# Fitting a nanobody to the strand edge and helix of a LysM protein

An exposed β-strand edge poses a particular chemical problem: its backbone offers hydrogen bonds to almost any sequence, so specificity has to come from the side chains around it. In this LysM domain-containing protein from Actinomycetota, the edge lay beside a hydrophobic helix face and polar loops. The structures and binding effects described here were all computed, judged from a structure prediction model's view of the interface rather than measured.

Target sequence: MQQADATPTPEGQLTESVSVVVQPGDTLWGIASALAPESDPRALVDQLSDLAGGSQIQPGQQLVVPVHWLD

Starting nanobody: QVQLVESGGGLVQAGGSLRLSCGASGTDFRVLIMGWYRQASGKQRELVASITDGGSTDYADSVKGRFTISRDNAKNTVYLQMNSLKPEDTAVYYCKALVTIRGLWLWYWGQGTQVTVSS

Co-folded model of the target and the binder:
């Protein structure tokens, strides 16, 4: 299965995102809390849910998170 | 957050050599895997070489015997020694690292550095 490297990406956008590799036992709440530990995770959880297509995530799934979502 | 900064790209004649460097900087992180990918114009990005924190390496078949990946764990830096360069090696070379921060596993990419090999 190919990674989405063929998707058009503006110059410099590779450094403006971080890819989370979902681990066994991860939840969107846990991921949001660890990504932005000094922020209320509720807004980021909603953003991550939209990105993932719902709240159910699987180990090995990658979530490409724009850095500007992280305070 | 972690930043990856590449250096060492440039123009070189076929048969020549270049050494790429990629340093990872940030706070409270650990680098598990570092590696190099390249993307030639009009082609998909491909793995060139990778190295784990334990020193295990992997190479694309097209570069075996010519390229050597190494890392300096004290500096969180990976190097790619590229020897016997061919015009086919012309591409933008990207550093990629798998890091851990606060229990998360995160892939980061560098900005890329151009390597051009003239015949």

Numbering runs sequentially along each chain and follows no antibody scheme.

In the starting model, the binder's CDR3 paired with the target strand, Trp105 bonding backbone to backbone with Val21 and Trp107 with Ser19. Binder Leu106 and Tyr108 covered target Val18, while Leu104 and Arg102 met the helix around target Ala34. Framework residues touched target Leu14 and Thr15. Each new design was made from, and compared with, the best so far, which I call the working design. All mutations were in the binder.

## CDR3 along the strand and helix

The first design combined Arg30→Asp in CDR1 with Leu106→Ile in CDR3, and predicted binding was stronger. Position 30 had no steady target contact before or after. Ile106 kept leucine's contacts with target Val18 and Val20, and binder Trp107 gained packing against Ser19. Isoleucine's β-branched shape suits a strand, which may have helped, though the two mutations could not be separated. Both went into the working design.

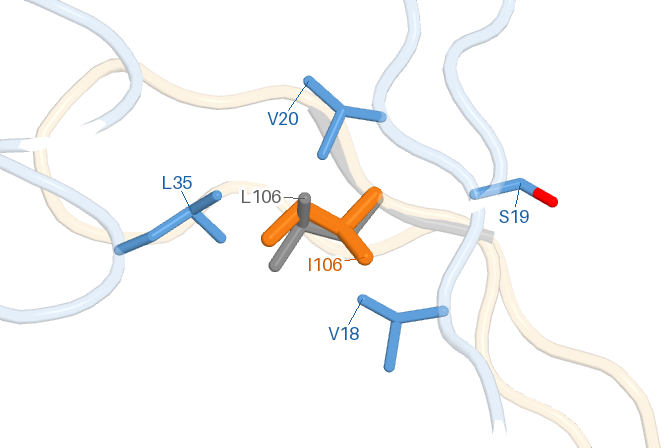
Leu106→Ile beside target Val18, Ser19, Val20 and Leu35, with the old side chain gray, the new one orange and target residues blue. Each close-up shows one of several predicted models, with close polar atoms joined by dashes; the description keeps to bonds found in a majority of the models.

Trp105→Arg weakened predicted binding greatly. Arginine kept the backbone bond to target Val21 and the packing on Gln23, and binder Gly103 gained a backbone hydrogen bond to Gln23. However, framework residues Arg45, Tyr94 and Trp109 all lost touch with target Leu14, so the cost may have arisen away from the mutation.

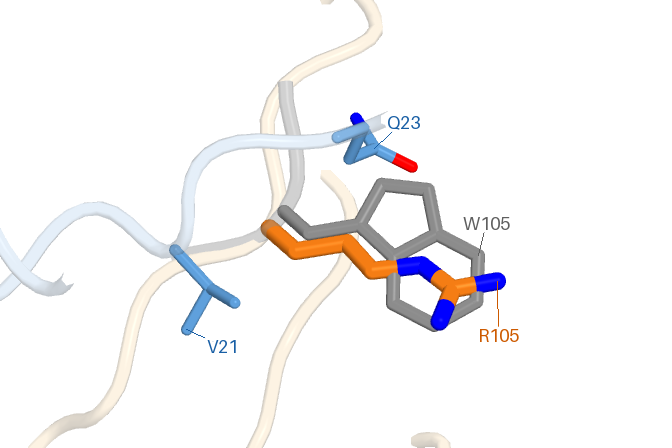
Trp105→Arg with target Val21 and Gln23.

With Leu104→Tyr, predicted binding was also much weaker. Leucine had rested on target Ile31, Ala34 and Leu35. Tyrosine gave up Leu35 and reached Asp26 and Gly30, and the pose shifted. Binder Ile106 picked up Leu35, but Arg102 lost its hold on target Ala34 and Pro37, and Tyr94 left Leu14. The ring was probably too large to sit where leucine had.

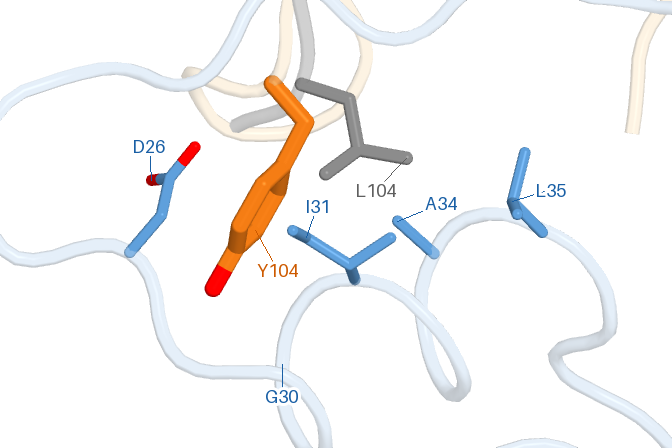
Leu104→Tyr with target Asp26, Gly30, Ile31, Ala34 and Leu35.

Pairing Trp105→Pro with Ile106→Val gave far weaker predicted binding, and the model could not place the binder reliably. Proline lacks the backbone NH used in strand pairing, a plausible problem opposite target Val21. Valine also offered less surface for target Val18 and Val20, so either could have contributed.

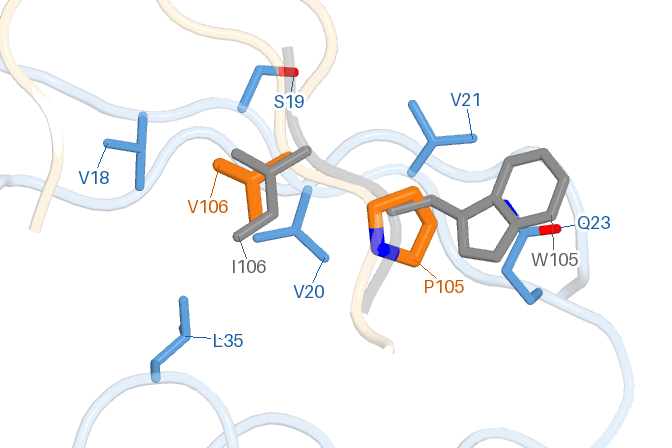
Trp105→Pro and Ile106→Val with target Val18 through Val21, Gln23 and Leu35.

Leu104→Tyr together with Tyr108→Ser cut predicted binding sharply, leaving no dependable arrangement to inspect. Serine removed the ring that had lain on target Val18, but tyrosine at 104 had already been costly alone, so serine's share was unclear.

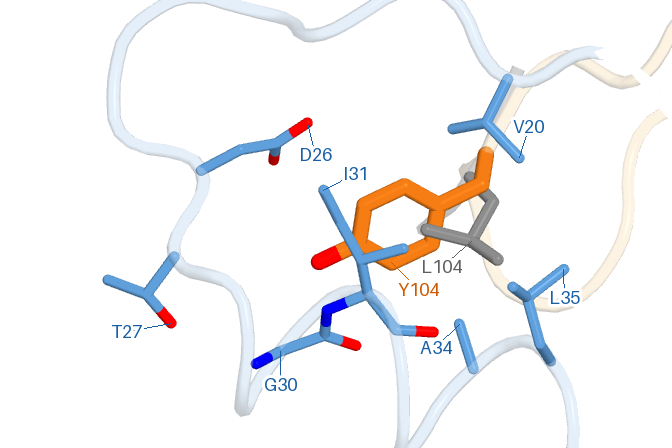
Leu104→Tyr near target Val20, Asp26, Gly30, Ile31, Ala34 and Leu35.

Ile101→Leu, also in CDR3, made predicted binding stronger. Neither side chain touched the target steadily, yet binder Lys96 gained packing and a salt bridge with target Asp5. A change in how the loop settled could have been responsible, though the contacts did not show how. Leu101 joined the working design.

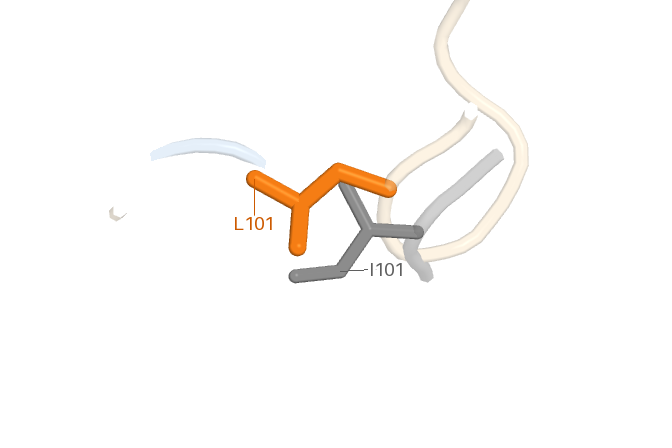
Ile101→Leu, with no target residue close enough to be drawn.

Predicted binding fell steeply with Ile106→Ser, and the pose became uncertain. Isoleucine had been packing on target Val18. Since leucine had also filled this position, the likely requirement was a sizeable hydrophobic side chain, which small, polar serine could not supply.

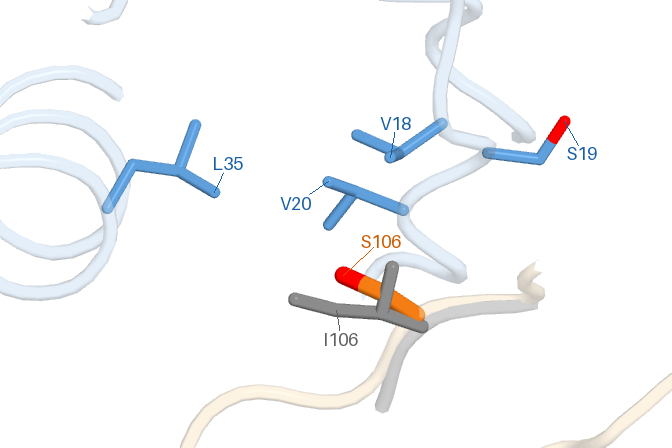
Ile106→Ser laid onto the earlier design's pose, with target Val18, Ser19, Val20 and Leu35.

## The helix face and the turn toward Pro37

A design carrying Leu104→His and Tyr108→Phe had much weaker predicted binding and no trustworthy pose. Phenylalanine kept a ring available for target Val18, whereas histidine brought a polar ring to the position facing Ile31, Ala34 and Leu35. That made histidine the likelier cause, although neither was tested alone.

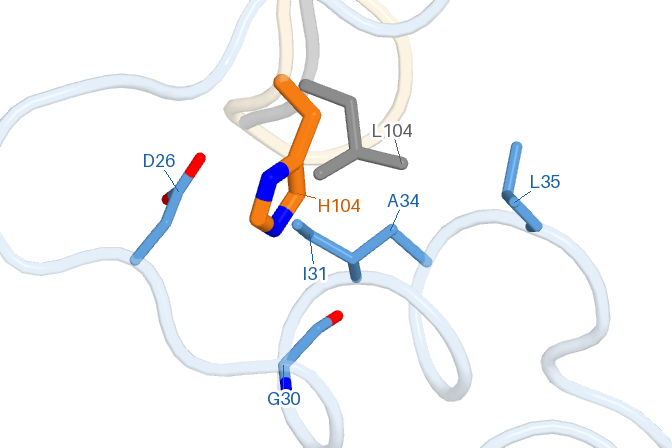
Leu104→His with target Asp26, Gly30, Ile31, Ala34 and Leu35.

Arg102→Trp brought a large drop in predicted binding, and the model no longer settled on a complex. Arginine had hydrogen-bonded to the backbone of target Ala34 and packed against Ala34 and Pro37. Backbone carbonyls near a helix end suit a long, positively charged donor, and a rigid indole presumably could not do the same job.

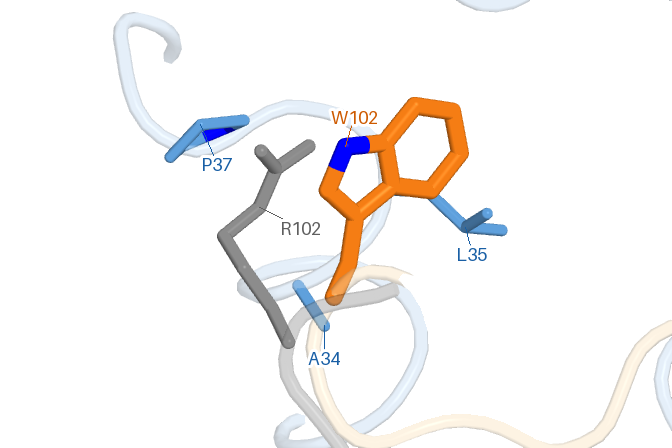
Arg102→Trp with target Ala34, Leu35 and Pro37.

The conservative pair Leu98→Ile and Arg102→Lys still left predicted binding far weaker, with the binder's placement in doubt. Leu98, in CDR3, had made no steady target contact. Lysine kept the charge but lacked arginine's reach and flat guanidinium group, which may have mattered at target Ala34. An effect of Ile98 on loop shape remained possible.

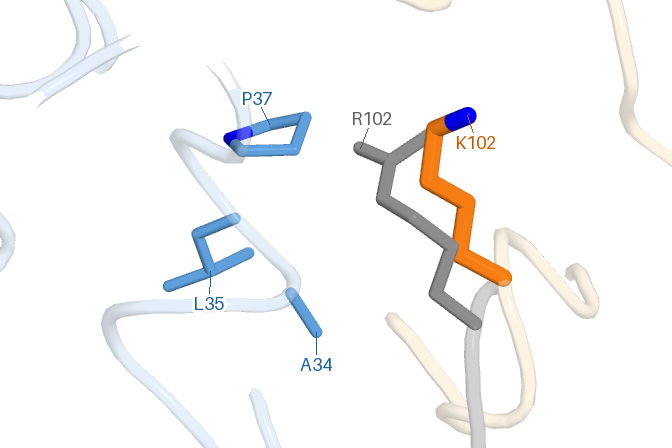
Arg102→Lys with target Ala34, Leu35 and Pro37.

## CDR2, CDR3 and the target's N-terminal tail

When Thr57→Ile in CDR2 was combined with Trp105→Arg, predicted binding was stronger. Position 57 had no steady target contact in either form. Arg105 kept the contacts with target Val21 and Gln23, and binder Gly103 again bonded to Gln23. This time the Leu14 contacts survived and binder Arg45 formed a salt bridge with target Asp5, while Lys96 lost its packing there.

Arginine at 105 had been costly earlier, so its effect apparently depended on context, perhaps Ile57, Leu101 or both. The working design took both new mutations.

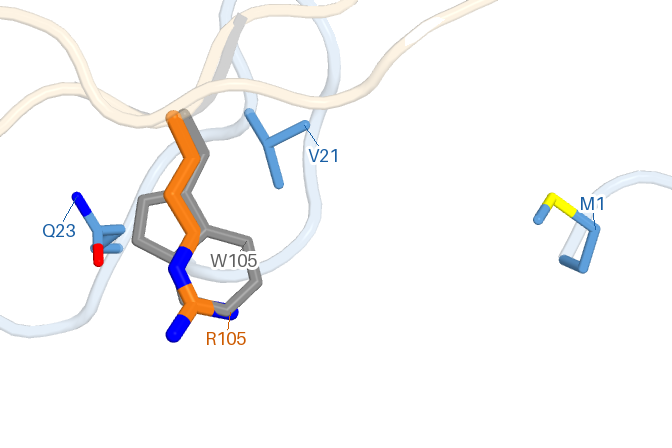
Trp105→Arg with target Met1, Val21 and Gln23.

Ser50→Met in CDR2 with Arg102→Tyr made predicted binding much weaker, and no reliable pose emerged. By now Ser50 was packing on target Met1, where a longer side chain might have crowded the tail. Tyrosine meanwhile replaced the arginine bonded to target Ala34, so there were two plausible causes.

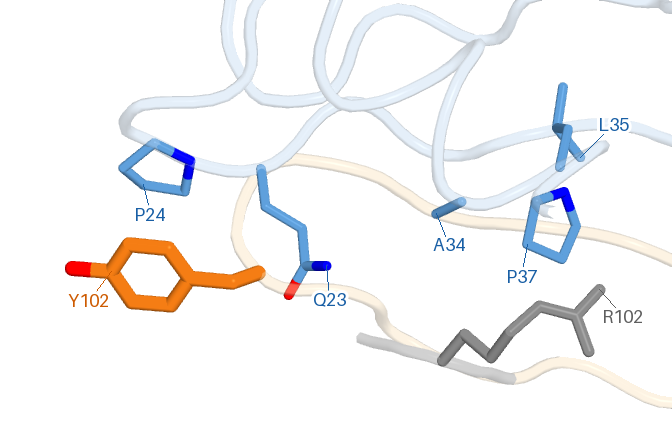
Arg102→Tyr laid onto the earlier design's pose, with target Gln23, Pro24, Ala34, Leu35 and Pro37.

For Leu98→Val plus Leu104→Phe, predicted binding dropped heavily and the docking was again uncertain. Leu98 had only grazed target Val21, while Leu104 had sat on the helix. Phenylalanine is nonpolar, so this result fitted the idea that ring shape was a problem at 104, though Val98 could have contributed.

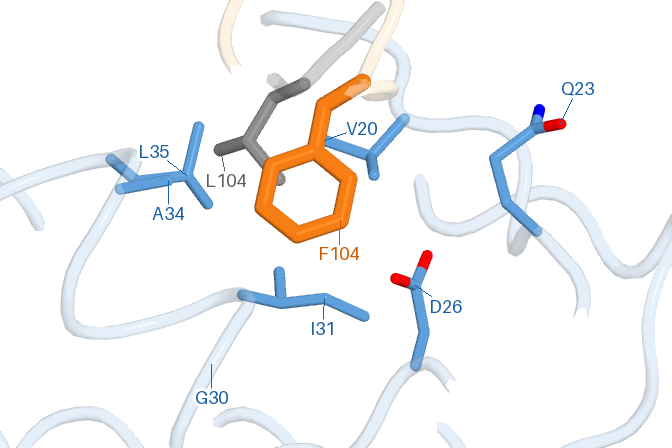
Leu104→Phe with target Val20, Gln23, Asp26, Gly30, Ile31, Ala34 and Leu35.

Ser50→Gly alone was enough to make predicted binding far weaker. Glycine lost serine's contact with target Met1, binder Trp107 also let go of Met1, and Trp109 left Asp5. The small serine side chain seemed to help seat the tail, although glycine's flexibility may have loosened CDR2 as well.

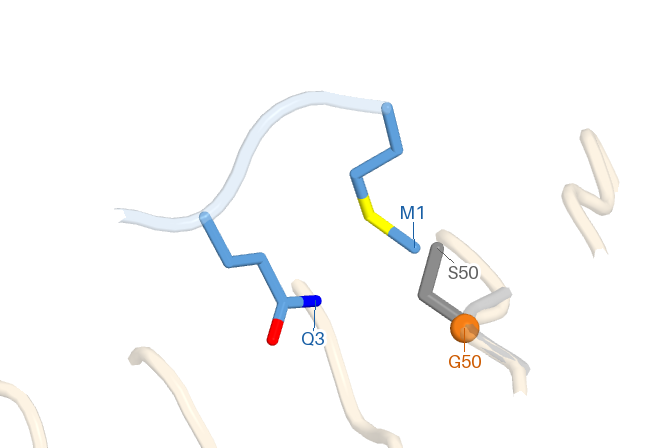
Ser50→Gly with target Met1 and Gln3.

Arg102→Lys with the reversion Arg105→Trp weakened predicted binding markedly. Lysine packed on target Ala34 but lost arginine's hydrogen bond and its Pro37 contact, while Trp105 kept Val21 and Gln23. The pose shifted, breaking the links from binder Ile33 to Met1, Arg45 to Asp5 and Gly103 to Gln23. Lysine's missing bond was a reasonable suspect, but the reversion could have shared the blame.

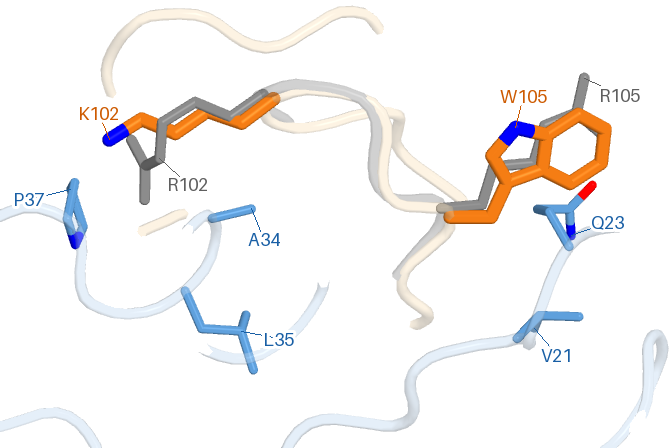
Arg105→Trp and Arg102→Lys with target Val21, Gln23, Ala34, Leu35 and Pro37.

Much weaker predicted binding also followed Leu101→Ile with Ile106→Ala. Ile101 just brushed target Ala34, and Ala106 touched Val20 instead of Val18. In the shifted pose, binder Leu104 reached Val20 and Arg102 packed on Ala34, but the Arg45 and Trp109 contacts with Asp5 and the Gly103 bond to Gln23 were lost. Alanine was probably too small, and the other mutation undid an earlier gain.

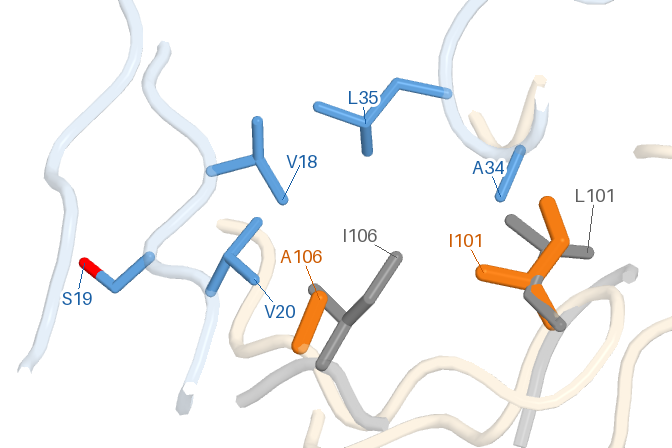
Ile106→Ala and Leu101→Ile with target Val18, Ser19, Val20, Ala34 and Leu35.

Asp58→Tyr in CDR2 left predicted binding substantially weaker. Aspartate had made no steady target contact, whereas tyrosine packed on target Gln2, and binder Arg102 gained packing on Ala34. Against that, Arg45 lost its salt bridge to target Asp5 and Trp109 lost its packing there. The new ring may have drawn the tail out of a better arrangement.

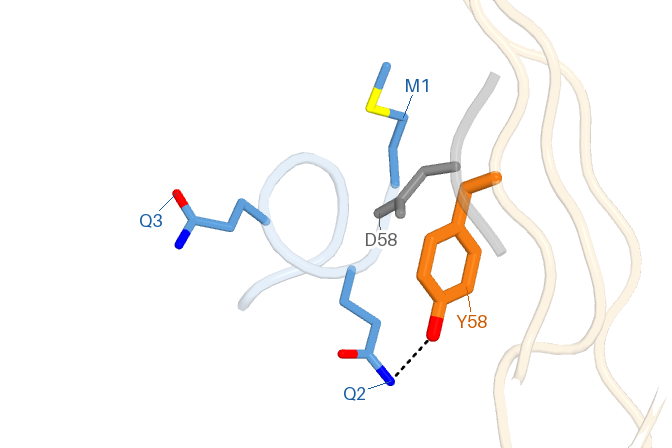
Asp58→Tyr with target Met1, Gln2 and Gln3.

## The whole interface

The best design overall carried Arg30→Asp, Thr57→Ile, Ile101→Leu, Trp105→Arg and Leu106→Ile. Its predicted binding was far stronger than the starting nanobody's, and its interface was modelled with confidence.

Final nanobody: QVQLVESGGGLVQAGGSLRLSCGASGTDFDVLIMGWYRQASGKQRELVASITDGGSIDYADSVKGRFTISRDNAKNTVYLQMNSLKPEDTAVYYCKALVTLRGLRIWYWGQGTQVTVSS

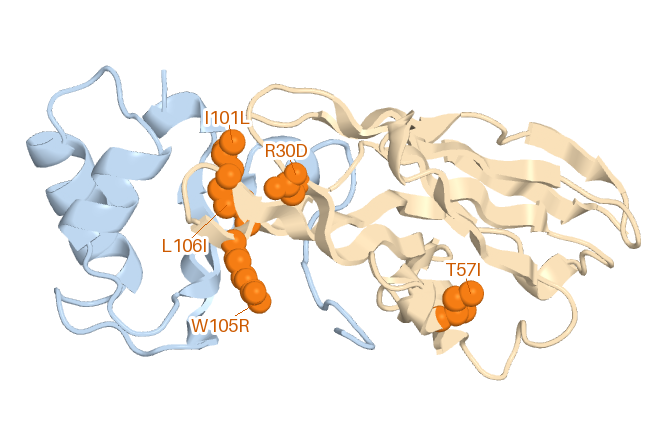
The final complex, with the target pale blue, the binder pale orange and the side chains that differ from the start as orange spheres.

The predictions favored a CDR3 whose backbone paired with target Ser19 and Val21 through binder positions 107 and 105, with a sizeable aliphatic residue at 106 and an aromatic retained at 108 over Val18. Position 105 could hold tryptophan or arginine, depending on the surrounding sequence. On the helix, they favored leucine at 104 against target Ile31, Ala34 and Leu35, and arginine at 102 bonding to the Ala34 backbone.

At the target's tail, the favored arrangement had binder Ser50 against Met1, Leu47 pairing backbones with Gln3, and Arg45 forming a salt bridge with Asp5. Binder Arg45, Tyr94 and Trp109 also covered target Leu14. Leucine was preferred to isoleucine at 101 despite having no steady contact.

The modelling argued against rings at 104, replacing Arg102, small residues at 106, proline in the paired strand, glycine at 50 and tyrosine at 58, though some of these were tested only in combination. A new local contact did not ensure stronger predicted binding when the strand, helix or tail lost contacts elsewhere.